# Minibinder changes against an EthD family reductase

Target, an EthD family reductase from a Dehalococcoidia bacterium: MIKVIGIFKKPATMNVEEFRAWMLETHAPLARKLPGQSKYVVSLTIGAPEQVPRYDCVGEIWFEDQSTLQKALESREMAEGLRDTQSHNVDVAIVFTEEHVIP

Starting minibinder: QEEEEEEKIESLILFFRFILQSFSQQFQKPQREEAKELEKLVKEGPKDPKGIDKLEKKLEKLSEKMSPNSKFLPNLFKRLIKGMRKVLEKLQ

Predicted complex (target, then binder):
């Protein structure tokens, strides 16, 4: 099981409310279209209203294996999502992980 | 048909750039300079087989410095470059 983790930092041009709206109403629907994903979870940072968090969101997408992941990464849906993220100047770091569930 | 292939290579270039940018910030030693050079070549967009050969050569150098940590990224980048080569061969 491979998990792709996106770590997001909102740009200075967005406030928290605008970033949350973009994430839930624009980005997540696009990312949900990626072929071969078995699960998708978006986690928004919790904090006090006046805090400036280091990161604003963590997205997690599960794929069964590397072949399935590779097809998603090369898909039109992936390109569409990345173009949208770039157009909003949202900073994202992508981490590829091998998931190990600890009993 | 030709528009479809051009869209495909643009998509591969865009993804390749995002992955390199994401990981270049995590490189600290000689890998960072190699990753920056590779990113520059990808951003320029290879237009012919010679440009693809250049990408492969730079990837090999970066991969030699990455092997101890993971084979996943070198293999991913190899597949992306192979995909770019196939698309360029069709566009001729």
């Amino acid at each position: 099981m491979i998990k792709v983790i996106g770590i997001f930092k909102k740009p200075a041009t967005m406030n928290v409310e605008e970033f949350r709206a973009w994430m839930l109403e624009t980005h997540a629907p696009l990312a949900r279209k990626l072929p071969g994903q078995s699960k998708y979870v978006v986690s928004l940072t919790i904090g006090a209203p006046e805090q400036v968090p280091r990161y604003d969101c963590v997205g997690e997408i599960w794929f069964e294996d590397q072949s399935t992941l590779q097809k998603a990464l090369e898909s039109r849906e992936m390109a569409e999502g990345l173009r949208d993220t770039q157009s909003h100047n949202v900073d994202v770091a992508i981490v590829f992980t091998e998931e190990h569930v600890i009993p | 048909q030709e528009e479809e292939e051009e869209e495909k290579i643009e998509s591969l270039i865009l993804f390749f750039r995002f992955i390199l940018q994401s990981f270049s910030q995590q490189f600290q030693k000689p890998q960072r300079e190699e990753a920056k050079e590779l990113e520059k070549l990808v951003k320029e967009g290879p237009k012919d087989p010679k440009g693809i050969d250049k990408l492969e050569k730079k990837l090999e150098k970066l991969s030699e410095k990455m092997s101890p940590n993971s084979k996943f990224l070198p293999n991913l980048f190899k597949r992306l470059i192979k995909g770019m080569r196939k698309v360029l061969e069709k566009l001729q």

All structures and effects on binding described here are computed estimates, untested by experiment.

## F18L

The F18L mutant is predicted to bind about as strongly as the starting design, which serves as the baseline and stays in place. Binder Phe18, in helix 1, packs against target Leu82, Gln86 and Val92. Leucine keeps Val92 and trades the other two for Ile94, while binder Leu14 picks up target Gln86. Such shifts may compensate for the smaller side chain.

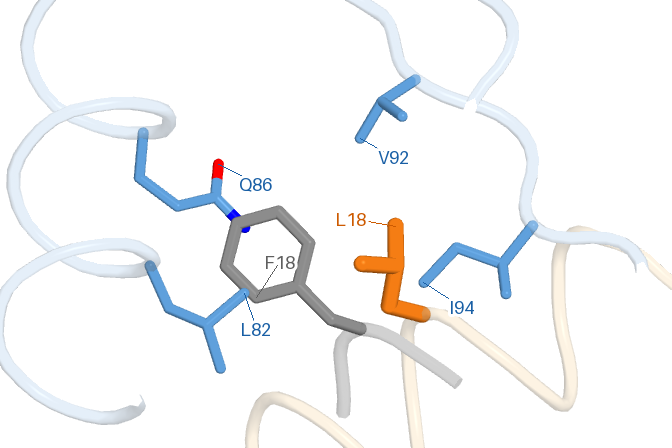
F18L beside target Leu82, Gln86, Val92 and Ile94, with the old side chain in gray, the new one in orange and target residues in blue. In every panel, a dashed line is a polar contact in that particular model; the text follows the consensus of the predictions, so the two can differ.

## S11L/L76A

Predicted affinity falls with S11L/L76A. In the baseline, binder Ser11 only grazes target Ala79 and Arg83, while binder Leu76, in helix 4, rests on target Leu73 and Phe96. The mutant has no reliable pose. Alanine probably leaves that hydrophobic patch poorly covered, though either change could be responsible.

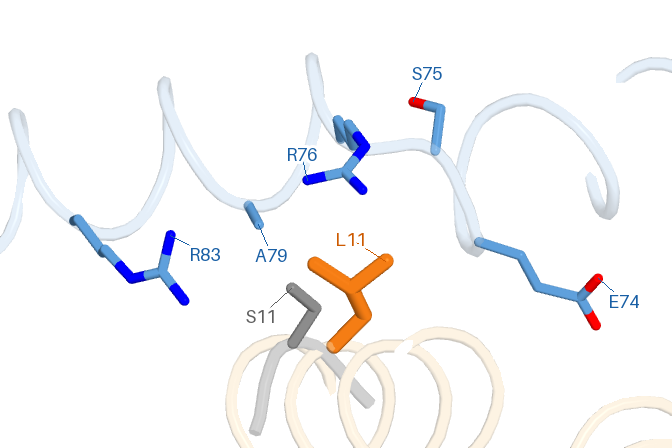
S11L near target Arg76, Ala79 and Arg83.

## S22Y

The modeled effect of S22Y is a reduction in binding. Binder Ser22, in helix 1, hydrogen-bonds to the backbone of target Ile94, a strand residue. The mutant cannot be placed with confidence, but a tyrosine ring may be too bulky so close to the strand.

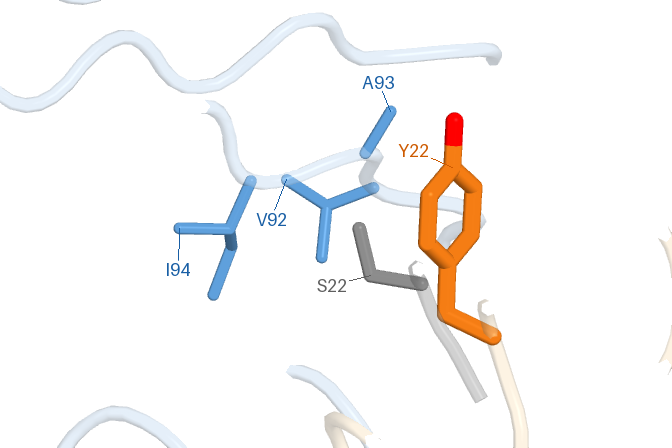
S22Y beside target Val92, Ala93 and Ile94.

## K8R/S22N

K8R/S22N is predicted to strengthen binding, and both changes enter the baseline. Binder Lys8, in helix 1, has no steady partner, whereas arginine lies against target Glu74 and hydrogen-bonds to its backbone. Binder Asn22 keeps serine's bond to target Ile94, adds one to the Val92 backbone and packs against Ala93 and Ile94. An amide can both donate and accept hydrogen bonds, which suits exposed strand backbone. Both changes add contacts, so neither gets sole credit.

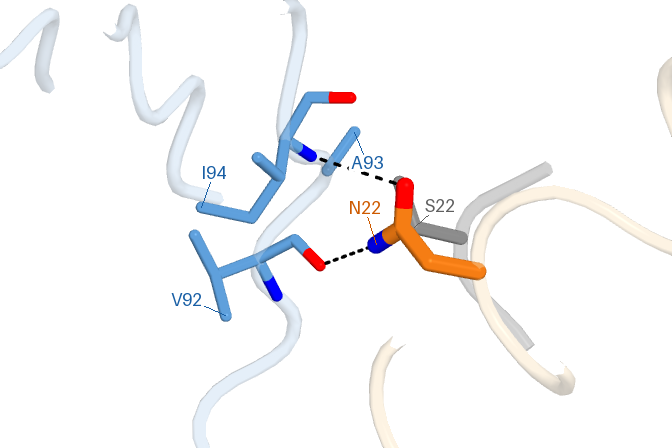
S22N beside target Val92, Ala93 and Ile94.

## E4K/N22D

E4K/N22D is expected to be a weaker binder than the baseline. Binder Glu4, in helix 1, makes no lasting target contact, while binder Asn22 bonds to the backbone of target Val92 and Ile94. No dependable pose emerges. Aspartate lacks asparagine's hydrogen-bond donor and could face backbone carbonyls with a negative charge, although the charge reversal at position 4 may also matter.

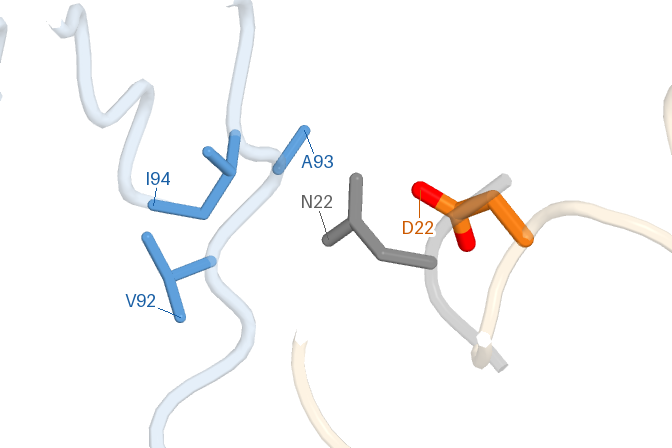
N22D laid onto the earlier design's pose, beside target Val92, Ala93 and Ile94.

## R8W/F23D

In the R8W/F23D mutant, predicted binding is far weaker than in the baseline. Tryptophan replaces the binder arginine that bonds to target Glu74, and aspartate replaces the helix 1 ring lying on target Ile94 and Phe96. The new arrangement is uncertain. Burying a carboxylate against hydrophobic side chains is usually costly, and losing the arginine could add to the penalty.

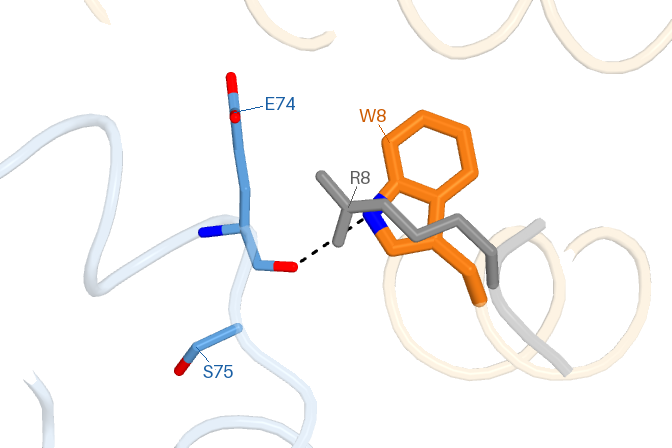
R8W near target Glu74 and Ser75.

## L12H/N75Q

With L12H/N75Q, computed affinity is diminished. Binder Leu12, in helix 1, leans on target Glu74, and binder Asn75, in helix 4, just brushes target Gln66 and Gln70. The mutant gives no trustworthy pose to explain the loss. Polar histidine may cover the glutamate's carbon stem less well than leucine does.

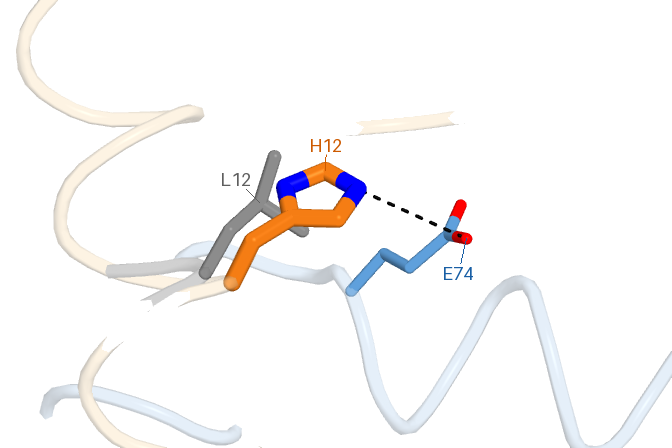
L12H beside target Glu74.

## L76F/L80P

The predicted effect of L76F/L80P is a large reduction in binding. In the baseline, binder Leu76 touches target Phe96 and bonds through its backbone to Gln70, while binder Leu80 meets target Glu74. The mutant's placement is unresolved. Proline lacks a backbone NH and probably disrupts helix 4, and phenylalanine may also crowd the interface.

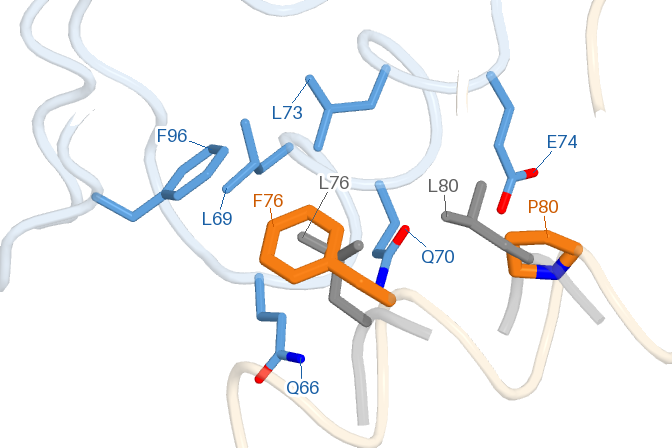
L76F/L80P with target Gln70, Leu73, Glu74 and Phe96.

## F18Y

F18Y weakens modeled binding. Binder Phe18 now sits against target Leu82, Val92 and Ile94, and tyrosine loses the Val92 contact. Since leucine is tolerated here in the starting design, the likely problem is a polar hydroxyl in hydrophobic surroundings.

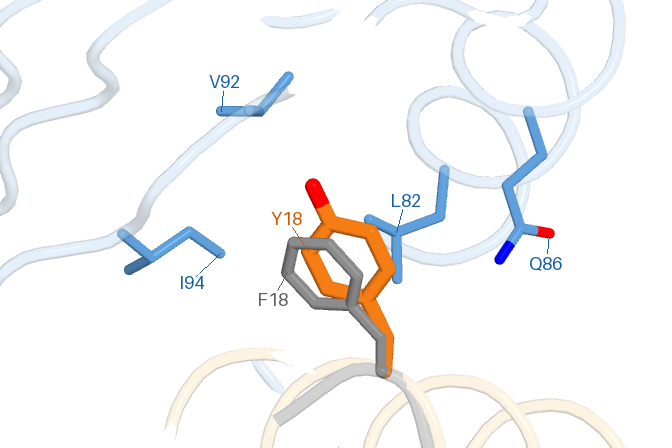
F18Y among target Leu82, Gln86, Val92 and Ile94.

## F72Y

F72Y is predicted to be a weaker binder than the baseline. Binder Phe72, in helix 4, packs against target Gln66, Leu69 and Phe96, and its backbone bonds to Gln66. Tyrosine gives up that bond and the Leu69 contact, and binder Leu76 loses its backbone bond to target Gln70. The added hydroxyl may nudge helix 4 out of position.

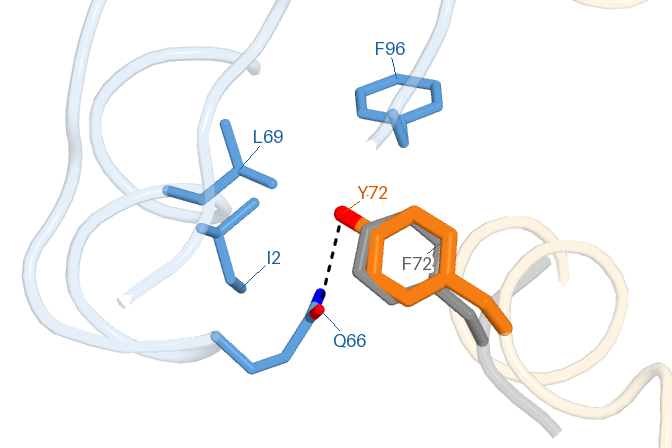
F72Y among target Ile2, Gln66, Leu69 and Phe96.

## R8Y/F72L

The R8Y/F72L mutant is expected to hold the target less tightly than the baseline does. Binder Tyr8 hydrogen-bonds to target Glu74 but lacks arginine's packing. Binder Leu72, like tyrosine there, loses target Leu69 and the bond to Gln66. The bonds from binder Asn22 to target Val92 and from binder Leu76 to target Gln70 also disappear. A new salt bridge between binder Arg79 and target Glu74 apparently cannot make up the difference.

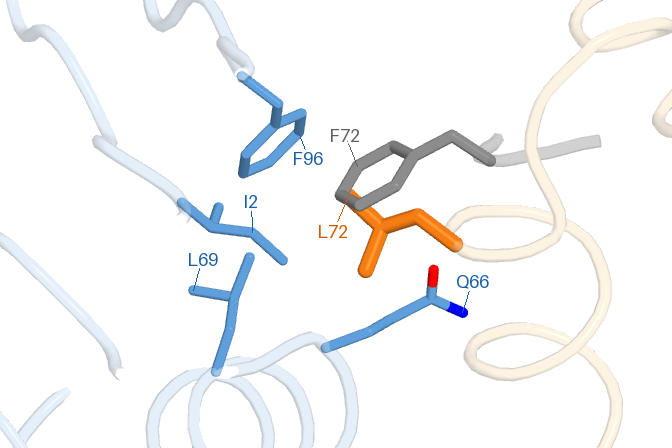
F72L among target Ile2, Gln66, Leu69 and Phe96.

## L76I

Predicted affinity improves with L76I, which joins the baseline. Binder Ile76 keeps the backbone bond to target Gln70 and the contact with Phe96, and also reaches target Leu73. Nearby, binder Phe72 gains target Ile2. Leucine and isoleucine are the same size, so the benefit probably comes from shape.

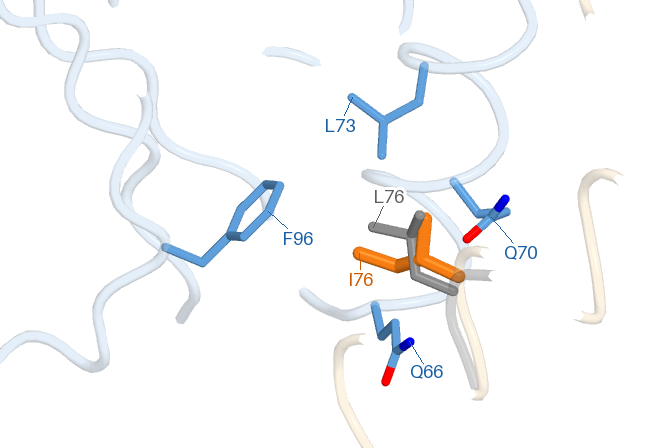
L76I with target Gln66, Gln70, Leu73 and Phe96.

## I76M/R79N

The computed effect of I76M/R79N is an improvement in binding, and both changes are carried forward. Binder Met76 keeps isoleucine's contacts with target Gln70, Leu73 and Phe96. Binder Asn79, also in helix 4, lies against target Gln70 just as arginine does, and binder Phe15 loses target Leu82. These contacts do not explain the gain.

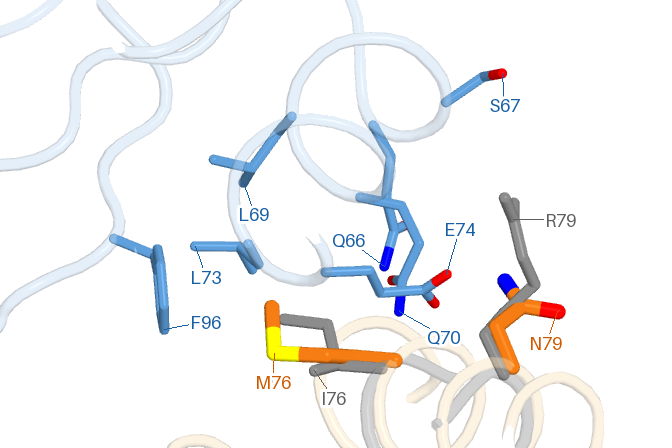
I76M/R79N with target Gln70, Leu73, Glu74 and Phe96.

## L73G

L73G is predicted to weaken binding sharply. The binder's own Leu73, in helix 4, presses on target Phe96, and the mutant has no reliable pose. Glycine removes the side chain and favors helices poorly, so both the packing and the helix may suffer.

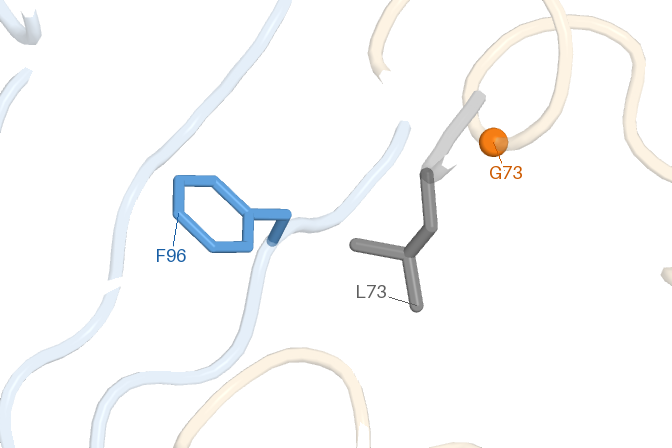
L73G beside target Phe96.

## S11D

S11D is modeled as a stronger binder and becomes the baseline. Where binder Ser11 scarcely reaches target Ala79 and Arg83, aspartate packs against Arg76 and Ala79 and forms salt bridges with both arginines. Binder Glu7 also pairs with target Arg76. Matching this positive patch seems to outweigh binder Arg8's loss of packing and a salt bridge with target Glu74.

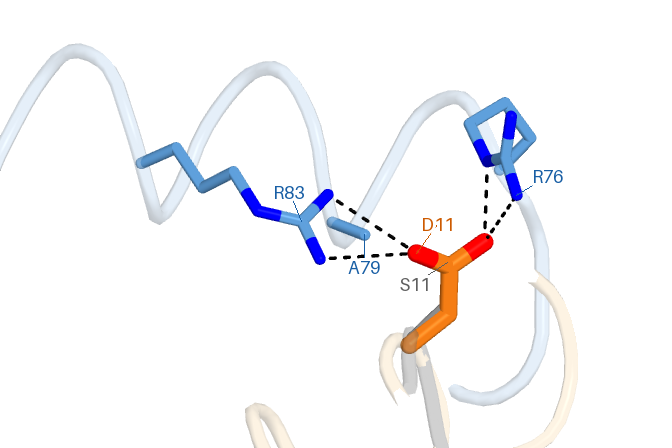
S11D with target Arg76, Ala79 and Arg83.

## N22Y

In the N22Y mutant, computed binding is far weaker than in the baseline. Binder Tyr22 retains asparagine's packing and hydrogen bond with target Ile94, but binder Ile19 loses that residue, and binder Phe23 and Leu73 both lose target Phe96. The large ring may prop the surfaces apart, which would also fit the S22Y result.

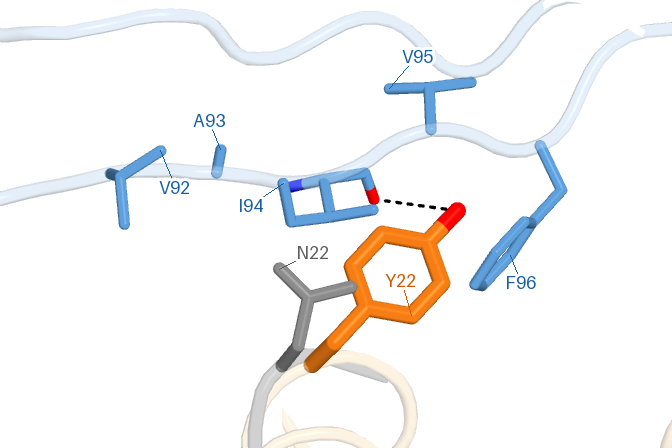
N22Y along target Val92 to Phe96.

## D11E/N22S

Predicted affinity drops steeply with D11E/N22S. Binder Glu11 keeps aspartate's packing and the salt bridge to target Arg76, but loses the bridge to Arg83. Binder Ser22 has no steady contact, forfeiting asparagine's bond to target Ile94. Both changes preserve charge, which suggests that side-chain reach matters, though their separate costs are unknown.

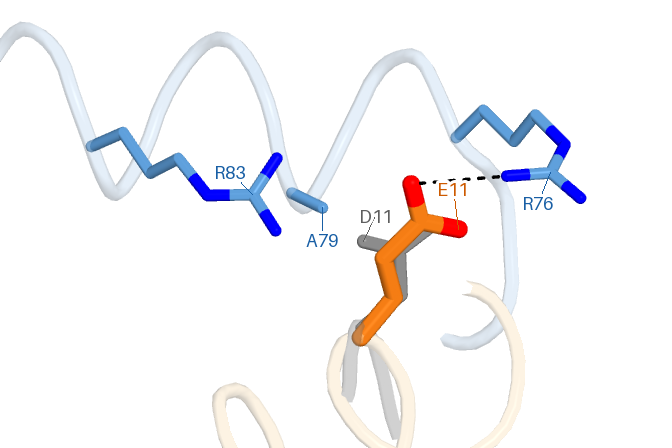
D11E with target Arg76, Ala79 and Arg83.

## F15V/L80F

The expected effect of F15V/L80F is an improvement in binding, and the pair enters the baseline. In helix 1, binder Val15 keeps phenylalanine's contacts with target Leu73 and Met78 and adds Ala79. In helix 4, binder Phe80 keeps leucine's contact with target Glu74 and adds target Leu73. Binder Ile19 also shifts to that leucine from target Ile94 and Phe96. Shrinking one side chain while enlarging the other may let the helices close more snugly around it.

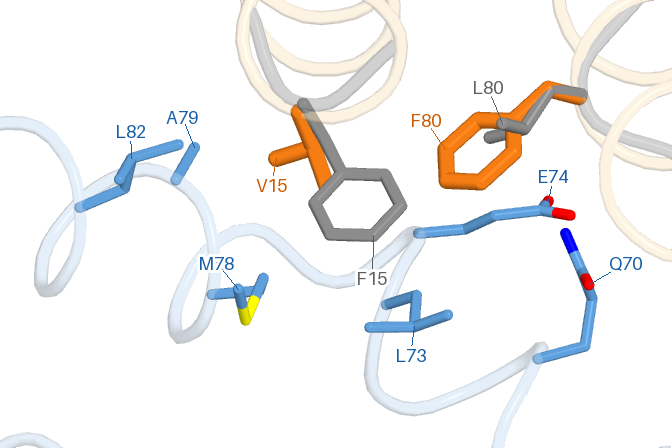
F15V/L80F with target Leu73, Glu74, Met78 and Ala79.

## F80V

F80V is predicted to be a weaker binder, so the baseline keeps Phe80. The ring lies against target Leu73 and Glu74, whereas valine only skims Gln70 and Glu74. Binder Val15 also loses target Ala79. Valine appears too short to span the gap.

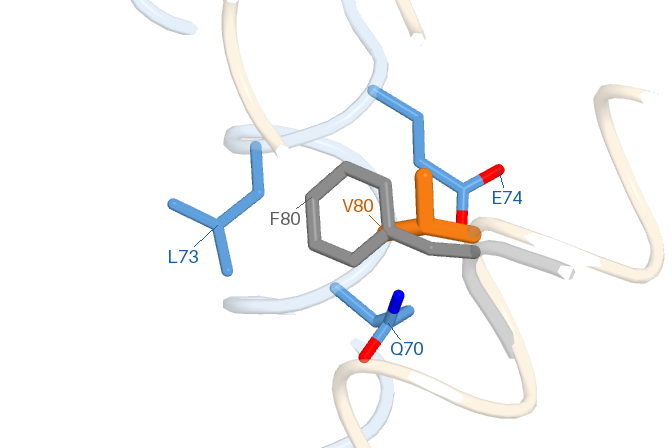
F80V near target Gln70, Leu73 and Glu74.

## K8R/S11D/F15V/S22N/L76M/R79N/L80F

The best design overall combines these changes and has a confidently modeled interface. It is predicted to bind far better than the starting design.

Final sequence: QEEEEEERIEDLILVFRFILQNFSQQFQKPQREEAKELEKLVKEGPKDPKGIDKLEKKLEKLSEKMSPNSKFLPNMFKNFIKGMRKVLEKLQ

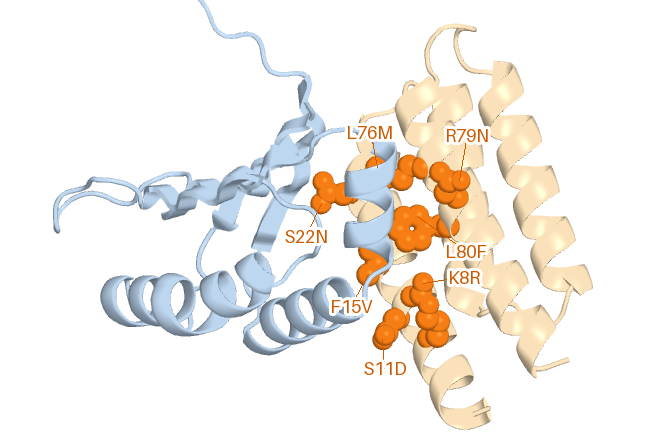
The final complex, with the target in pale blue, the binder in pale orange and side chains that differ from the start as orange spheres.

## What the target wants from a binder

The predictions favor a hydrophobic face, formed by binder helices 1 and 4, that covers target Leu73, Met78, Leu82, Val92, Ile94 and Phe96. Helix 1 supplies Leu14, Val15, Phe18, Ile19 and Phe23, with leucine tolerated at 18 in the starting design. Helix 4 does best with phenylalanine at 72, leucine at 73, methionine or isoleucine at 76 and phenylalanine at 80. The gains with binder Met76 and Phe80 come alongside Asn79 and Val15, respectively.

Around that face, the models prefer polar side chains of suitable reach: aspartate at 11 near target Arg76 and Arg83, asparagine at 22 for the target Ile94 backbone, and arginine at 8 for the backbone of target Glu74, a residue that binder Leu12 also covers.

The predictions disfavor tyrosine at binder positions 18, 22 and 72, glycine at 73 and valine at 80. Aspartate at 22 or 23, alanine at 76 and proline at 80 also look worth avoiding, though each appears only together with another change.